Biochemist: The target is the flagellar assembly factor FliW from Campylobacterota: MQYQVKSTILGFESVECVELNEIDELFSTLRSCDGSVSFTLVNPYALREYSFNLPIAVRVLLDINEDSKVMVYNIAVIQDPLDESCINFLAPLIFNQDNATMAQAVLDVKNHPGLGLAEPIKKFKA

The starting nanobody, numbered sequentially like the target, is: QVQLVESGGGLVQPGGSLRLSCAASGSDPSKYVMGWYRQAPGKQRELVAHIYALGGKNYADSVKGRFTISRDNAKNTVYLQMNSLKPEDTAVYYCNELPRGLVIISGKVQYEYGSWGQGTQVTVSS

The predicted pose of the binder on its target:
């Protein structure tokens, strides 16, 4: 499914359209609509307890209300071996399925002390 | 989309043990991030335990050290081993998929569960 980018993904300011494809319950891919940029995404709810206050600016940009159908993913930097891959839990990608818009939220570290910007996947293995 | 059936409840004395089962009808139970919940009469349904895709686990404070969540992928079944049972553990126990998108918007939790089953009654009584 394609989404309009409403606020810049950090480091990728030219990306305005993305396509989200689920691989499995843990991993998804996010590709720019022209195919020039690709991200690996992780579903945080498959790994850990994960909650945050949605920044007001993101709620406004994506027209999110309490009835909106929202998906949340985190960017992973893939490593070899795979479980050394790191996840940024402080910058979730927010998708509004109702209007096909998305944005990256940047969370305040002070208000989210249990979240790290580079946490390895192996941390969440039993 | 997933059908979940709870079983294994019953009447037990304080200090006793029970094992609850949650049978999932689906192709791959490793894709069903799972939770156990309970509801006592006149109370709201509350979280008991989660098991995540990579085997990580989370427990309510009231059951830590007494209850263990586990998964058997070969049987498409998630278990809740309940030891050292107390009268306050008396409730109907439910399993469900973990909700997607736990986001707090204007003080309201954005949270979507799958359909709830009938549950299995656990009664701890002397």
């Amino acid at each position: 499914m394609q989404y309009q980018v409403k606020s810049t993904i950090l480091g990728f300011e030219s990306v305005e359209c993305v396509e989200l494809n689920e691989i499995d319950e843990l991993f998804s891919t996010l590709r720019s609509c022209d195919g020039s940029v690709s991200f690996t995404l992780v579903n945080p709810y498959a790994l850990r307890e994960y909650s945050f206050n949605l920044p007001i600016a993101v709620r406004v940009l994506l027209d999110i209300n309490e009835d909106s159908k929202v998906m949340v993913y985190n960017i992973a930097v893939i490593q070899d071996p795979l479980d050394e891959s790191c996840i940024n839990f402080l910058a979730p990608l927010i998708f509004n399925q109702d209007n096909a818009t998305m944005a990256q939220a940047v969370l305040d570290v002070k208000n989210h002390p249990g979240l790290g910007l580079a946490e390895p996947i192996k941390k969440f293995k039993a | 989309q997933v059908q979940l059936v709870e079983s294994g409840g019953g009447l037990v004395q304080p200090g006793g043990s029970l094992r609850l089962s949650c049978a999932a009808s689906g192709s791959d139970p490793s894709k069903y991030v799972m939770g156990w919940y309970r509801q006592a009469p006149g109370k709201q349904r509350e979280l008991v335990a989660h098991i995540y895709a990579l085997g990580g686990k989370n427990y309510a404070d009231s059951v830590k050290g007494r209850f263990t969540i586990s998964r058997d992928n070969a049987k498409n079944t998630v278990y809740l081993q309940m030891n050292s049972l107390k009268p306050e553990d008396t409730a109907v126990y439910y399993c469900n998929e973990l909700p997607r998108g736990l986001v707090i918007i204007s003080g309201k939790v954005q949270y979507e569960y799958g359909s709830w089953g009938q549950g299995t009654q656990v009664t701890v009584s002397s």

Structural biologist: Every structure and binding outcome here is predicted rather than measured.

Biochemist: The first trial is Y52→F/R100→L/Y111→L. Binder Y52 lies against target A46, L47 and R48 and hydrogen-bonds to E49. Binder R100 hydrogen-bonds to target Y73, while Y111 has no steady partner. True or false: variant and parent bind about equally?

Structural biologist: False; predicted binding is far worse, with no reliable pose. Two hydrogen-bonding groups and an aromatic ring disappear together, so the cause is unclear.

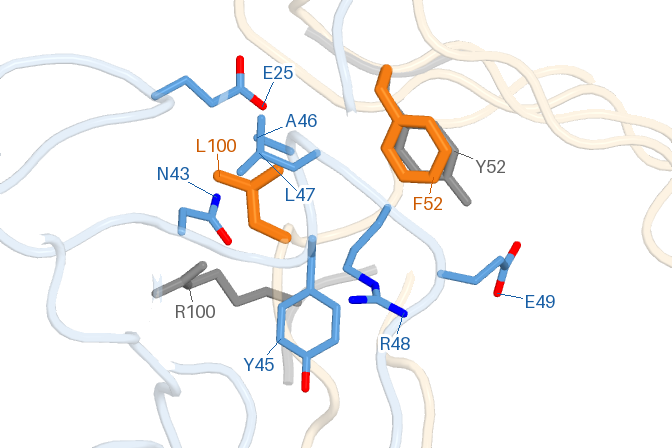
Y52→F/R100→L on the parent's pose near target A46 and E49, with old side chains gray, new ones orange and target residues blue. Dashes in these pictures mark polar contacts in a single prediction; the description keeps to bonds found in a majority of the models.

Biochemist: R100→L/V103→G changes CDR3 residues touching target Y73 and F52, respectively. Is that positive, negative or null for affinity?

Structural biologist: Negative, the prediction says. Neither new residue holds a contact, and binder E112 loses its salt bridge to target K69. Glycine may loosen the loop.

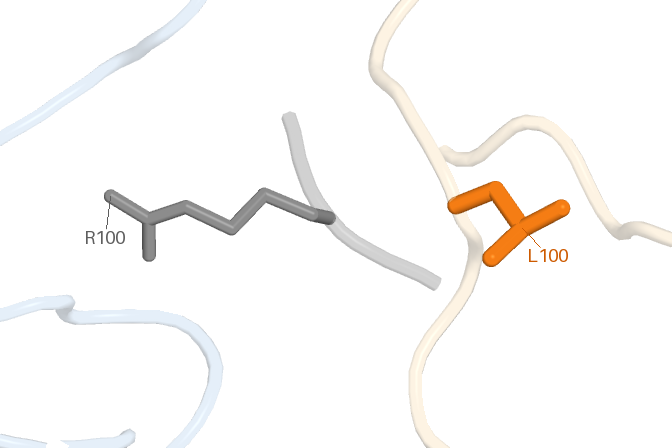
R100→L, with the old binder laid onto the new pose.

Biochemist: In R100→A/G101→I/S106→E, the arginine meets target Y73, the glycine grazes Y45 and V70, and the serine has no stable contact. Weaker or stronger?

Structural biologist: Much weaker, as modelled, with no dependable pose. A branched side chain at binder 101 may crowd the loop.

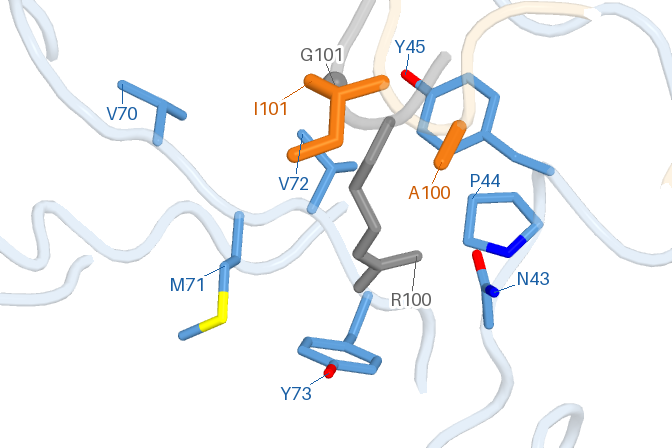
R100→A/G101→I near target Y45, V70 and Y73.

Biochemist: Y52→I/L54→Y alters CDR2. Binder Y52 covers target A46 through E49, while L54 nestles against L26, L47 and K125 and makes a backbone bond with A126. What happens to binding?

Structural biologist: It is predicted to weaken greatly, and the placement is uncertain. Isoleucine lacks the ring's flat face, and tyrosine may overfill the leucine's niche.

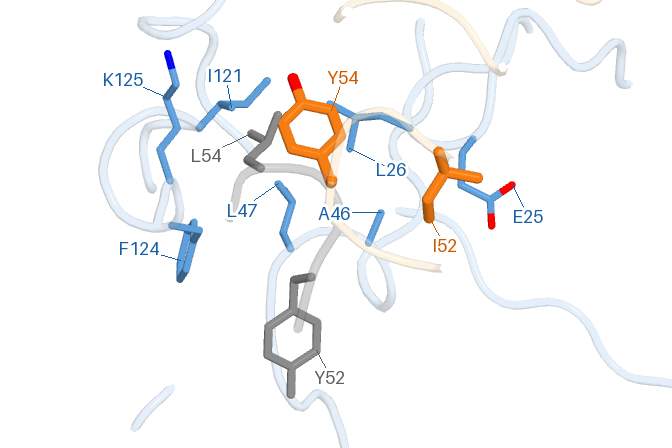
Y52→I/L54→Y near target L26, A46, L47 and K125.

Biochemist: R100→S/G101→S replaces the residues beside target Y73 and Y45. With only that difference, does binding stay the same?

Structural biologist: No, computed binding falls sharply, without a convincing pose. Even a small side chain at 101 may be unwelcome, though R100 changes too.

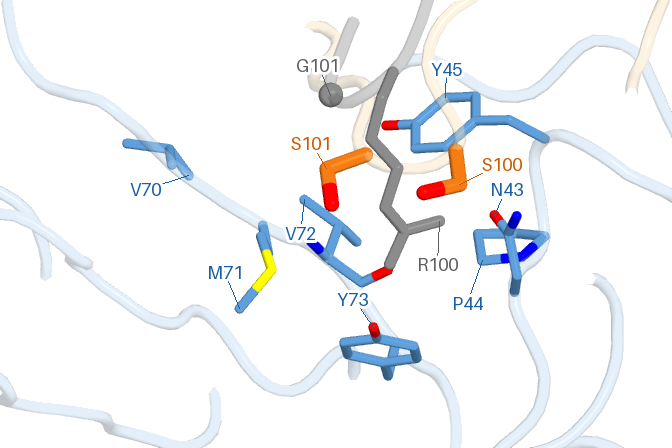
R100→S/G101→S on the parent's pose near target Y45, V70 and Y73.

Biochemist: Next is R100→Q/L102→I/E112→L. Binder R100 meets target Y73, L102 rests on Y45 and S51, and E112 pairs with K69. Is it true that binding holds level?

Structural biologist: No, it is predicted to be worse, with no settled pose. Losing the Y73 hydrogen bond and K69 salt bridge together could contribute.

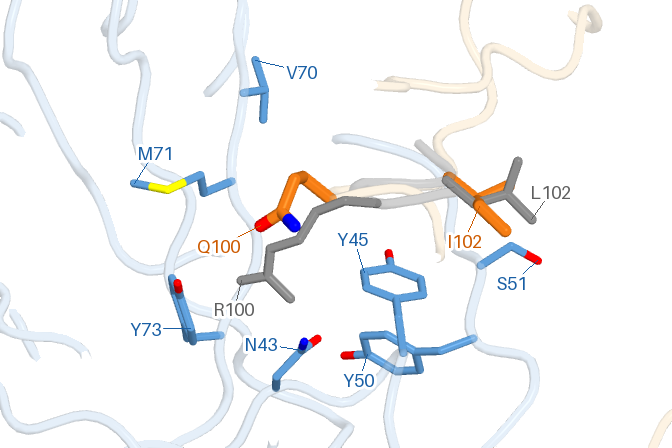
R100→Q/L102→I near target Y45, S51 and Y73.

Biochemist: For A53→L/R100→L/K108→V, the alanine touches target A46 and bonds to its backbone, the arginine meets Y73, and the lysine forms a salt bridge with E66. How do you rate it?

Structural biologist: Positive in the prediction, so this becomes the parent. Binder L53 keeps the backbone bond and also reaches target L26. Binder L100 has no steady contact, and V108 only brushes target N53. Extra hydrophobic burial at 53 is plausible but not isolated. Those two charged contacts appear dispensable.

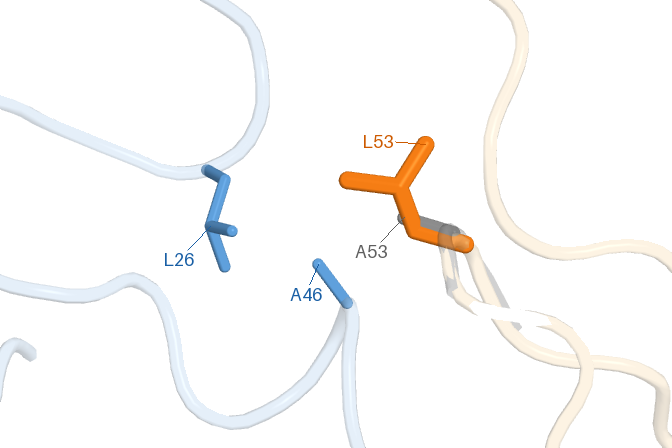
A53→L beside target L26 and A46.

Biochemist: From that parent comes S30→G/L53→F/Y111→F. Binder S30 has no lasting contact, L53 touches target L26 and A46, and Y111 now leans on Y45. Weaker or stronger?

Structural biologist: Far weaker, by prediction. Binder F53 keeps its contacts and adds target E25, but F111 leaves Y45, and binder N58 stops packing against target E49. G30 stays uninvolved. The larger ring at 53 may shift the fit.

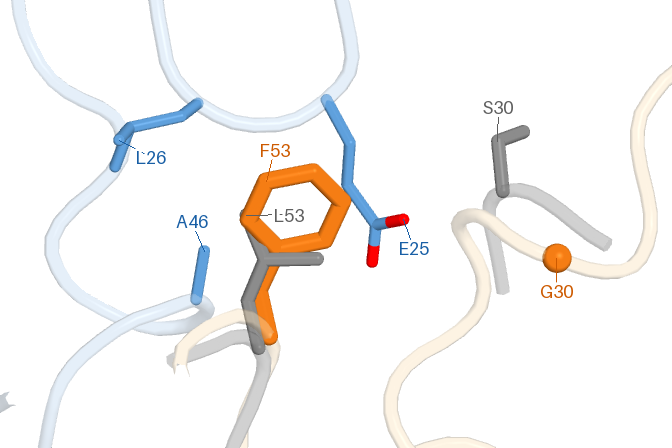
S30→G/L53→F near target E25, L26 and A46.

Biochemist: In V33→L/L54→V/I104→Y, binder V33 touches target A46, L54 touches L47 and K125, and I104 sits against target L54, I64 and V70. What is the consequence?

Structural biologist: Modelled binding becomes much weaker, with no trustworthy pose. Three hydrophobic contacts change shape at once, so greasiness alone seems insufficient.

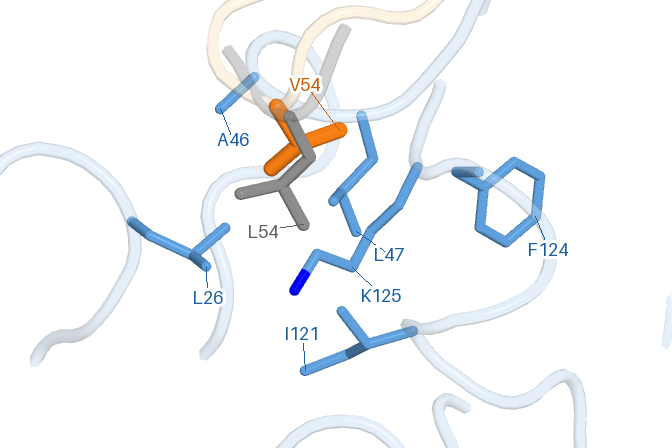
L54→V near target L26, L47 and K125.

Biochemist: Now Y32→H/L54→D/G107→Y. Binder Y32 skims target E25, L54 lies by L47 and K125, and G107 makes a backbone bond with target L54. Does binding remain the same?

Structural biologist: No, a steep drop is predicted, and the pose is unresolved. Aspartate would put charge into a largely nonpolar niche, and tyrosine could disturb the backbone pairing.

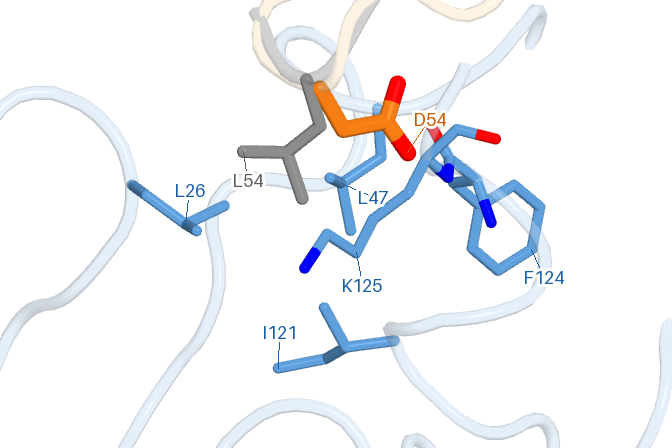
L54→D on the parent's pose near target L26, L47 and K125.

Biochemist: With Y32→R/G56→D/L98→M, the tyrosine skims target E25, the glycine bonds to the F124 backbone, and the leucine grazes Y45. About equal to the parent, true or false?

Structural biologist: True, as computed, and the parent stays. Binder R32 forms a salt bridge with target E25, D56 adds packing against F124, and M98 still grazes Y45. However, binder H50 and Y52 lose hydrogen bonds to target E49, and L53 leaves L26. Gains and losses may cancel.

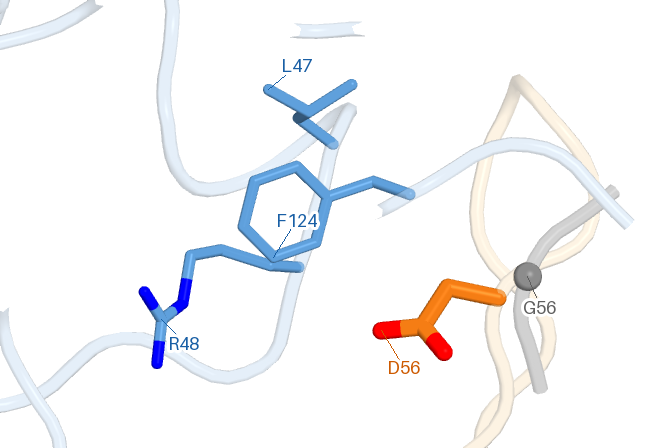
G56→D near target L47, R48 and F124.

Biochemist: In G55→F/G56→Y/I104→N, the glycines sit by target A126 and F124, and the isoleucine against target L54, I64 and V70. Positive, negative or null?

Structural biologist: Strongly negative in the prediction, with no credible pose. Two rings may crowd the CDR2 turn, while asparagine poorly suits a hydrophobic patch.

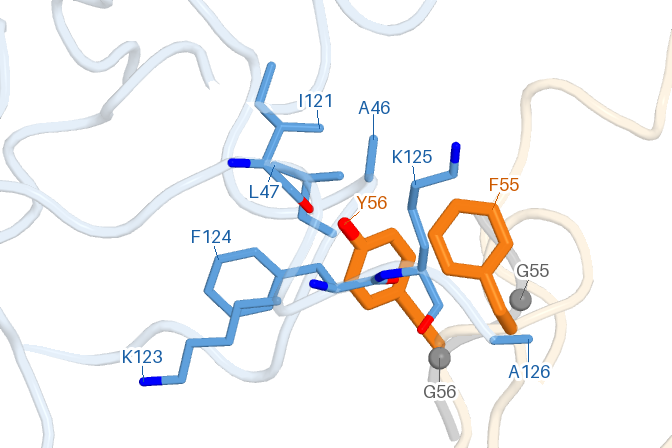
G55→F/G56→Y on the parent's pose near target F124, K125 and A126.

Biochemist: Then Y52→F/L102→P. Binder Y52 spans target A46 through E49, hydrogen-bonding to the last, and L102 rests on Y45 and V72. Weaker or stronger?

Structural biologist: Much stronger, as predicted, making this the parent. Both new residues keep the packing, though F52 gives up the hydrogen bonds. Binder L100 now touches target E25 and A46, and its backbone bonds to N43. Binder L53 and I104 release target L26 and I64, respectively. Proline may set CDR3 in a favorable shape, but neither replacement is tested alone.

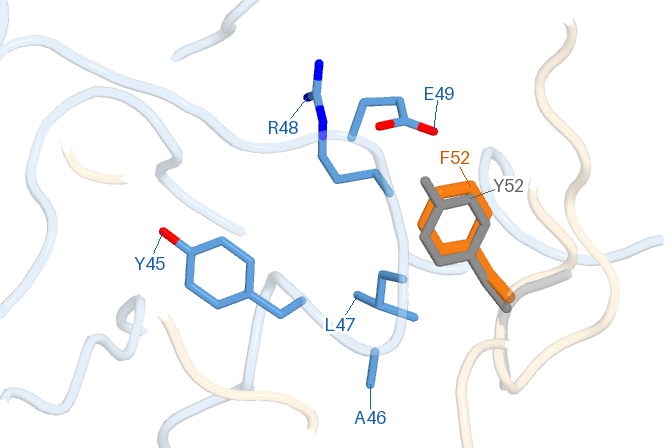
Y52→F beside target A46, L47, R48 and E49.

Biochemist: For I105→R/Q110→E/Y111→L, the isoleucine brushes target E66, the glutamine brushes Y45, Y50 and S51, and the tyrosine leans on Y45. What follows for binding?

Structural biologist: It becomes weaker in the model. Binder R105 makes no salt bridge with target E66, E110 loses its light touch on Y45, and L111 still meets Y45. These small shifts explain little.

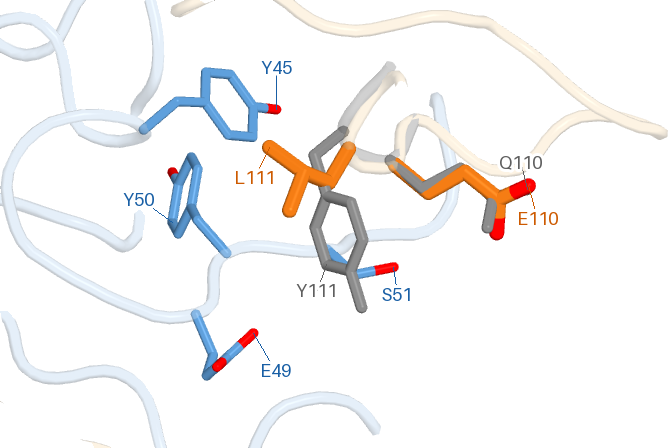
Q110→E/Y111→L near target Y45, Y50 and S51.

Biochemist: In G56→N/L100→F, the glycine bonds to the backbone of target F124, and the leucine contacts E25, N43 and A46. Is binding unchanged?

Structural biologist: No, it is expected to decrease. Binder N56 adds a hydrogen bond to target L47's backbone and packs against F124, but F100 loses all steady contact. The ring probably fits this spot poorly.

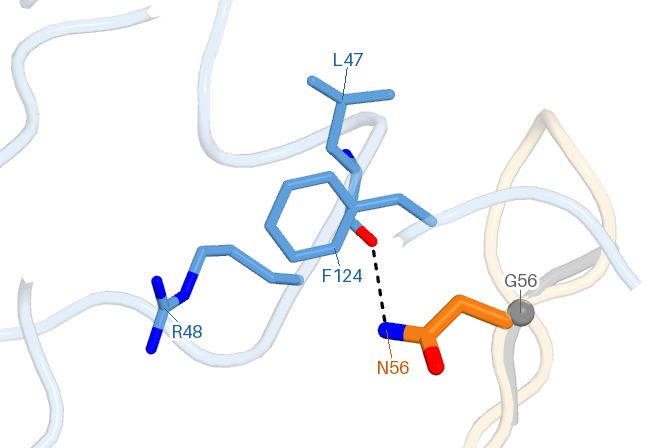
G56→N near target L47, R48 and F124.

Biochemist: Consider I105→R/S106→D/Q110→E. Binder I105 brushes target E66, S106 hydrogen-bonds to it through its backbone, and Q110 skims Y45, Y50 and S51. True or false: binding is about equal?

Structural biologist: False; predicted binding is worse. Binder R105 and D106 both lose target E66, and E110 only grazes Y50 and S51. Aspartate may be repelled by E66, though the other two replacements also shared an earlier decline.

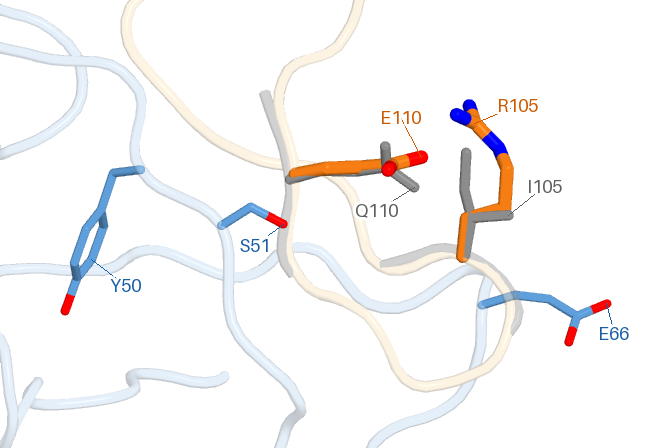
I105→R/Q110→E near target Y50, S51 and E66.

Biochemist: Which design is best overall?

Structural biologist: The one carrying Y52→F/A53→L/R100→L/L102→P/K108→V, with a confident interface and far better predicted binding than the start: QVQLVESGGGLVQPGGSLRLSCAASGSDPSKYVMGWYRQAPGKQRELVAHIFLLGGKNYADSVKGRFTISRDNAKNTVYLQMNSLKPEDTAVYYCNELPLGPVIISGVVQYEYGSWGQGTQVTVSS

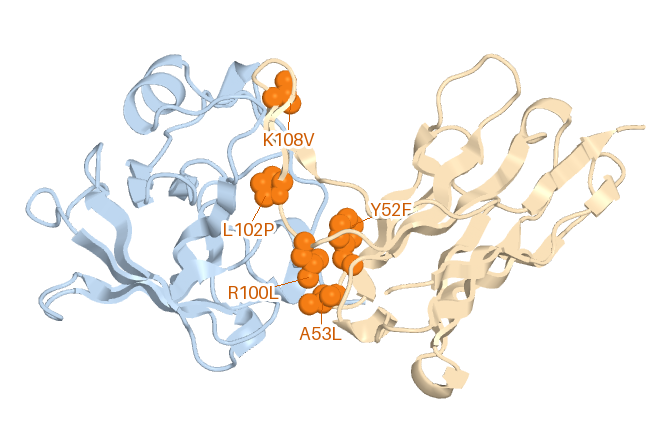
The final complex, target pale blue and binder pale orange, with side chains that differ from the start as orange spheres.

Biochemist: What does this target want from a binder?

Structural biologist: The predictions favor well-fitted nonpolar side chains around target Y45 through E49, supported by backbone hydrogen bonds. In CDR2, that means an aromatic ring at 52 and leucines at 53 and 54, with binder H50 and N58 hydrogen-bonding to target E49. In CDR3, they favor leucine at 100, proline at 102, isoleucine at 104 against target V70, and tyrosine at 111 against Y45. Binder G107 and V109 pair with the backbone of target L54 and F52, respectively.

They argue against replacing binder L54, I104 or G101, placing rings at 53, 55, 56 or 100, and adding charges at 105, 106 or 110. Because these replacements all come in combinations, each warning remains an inference.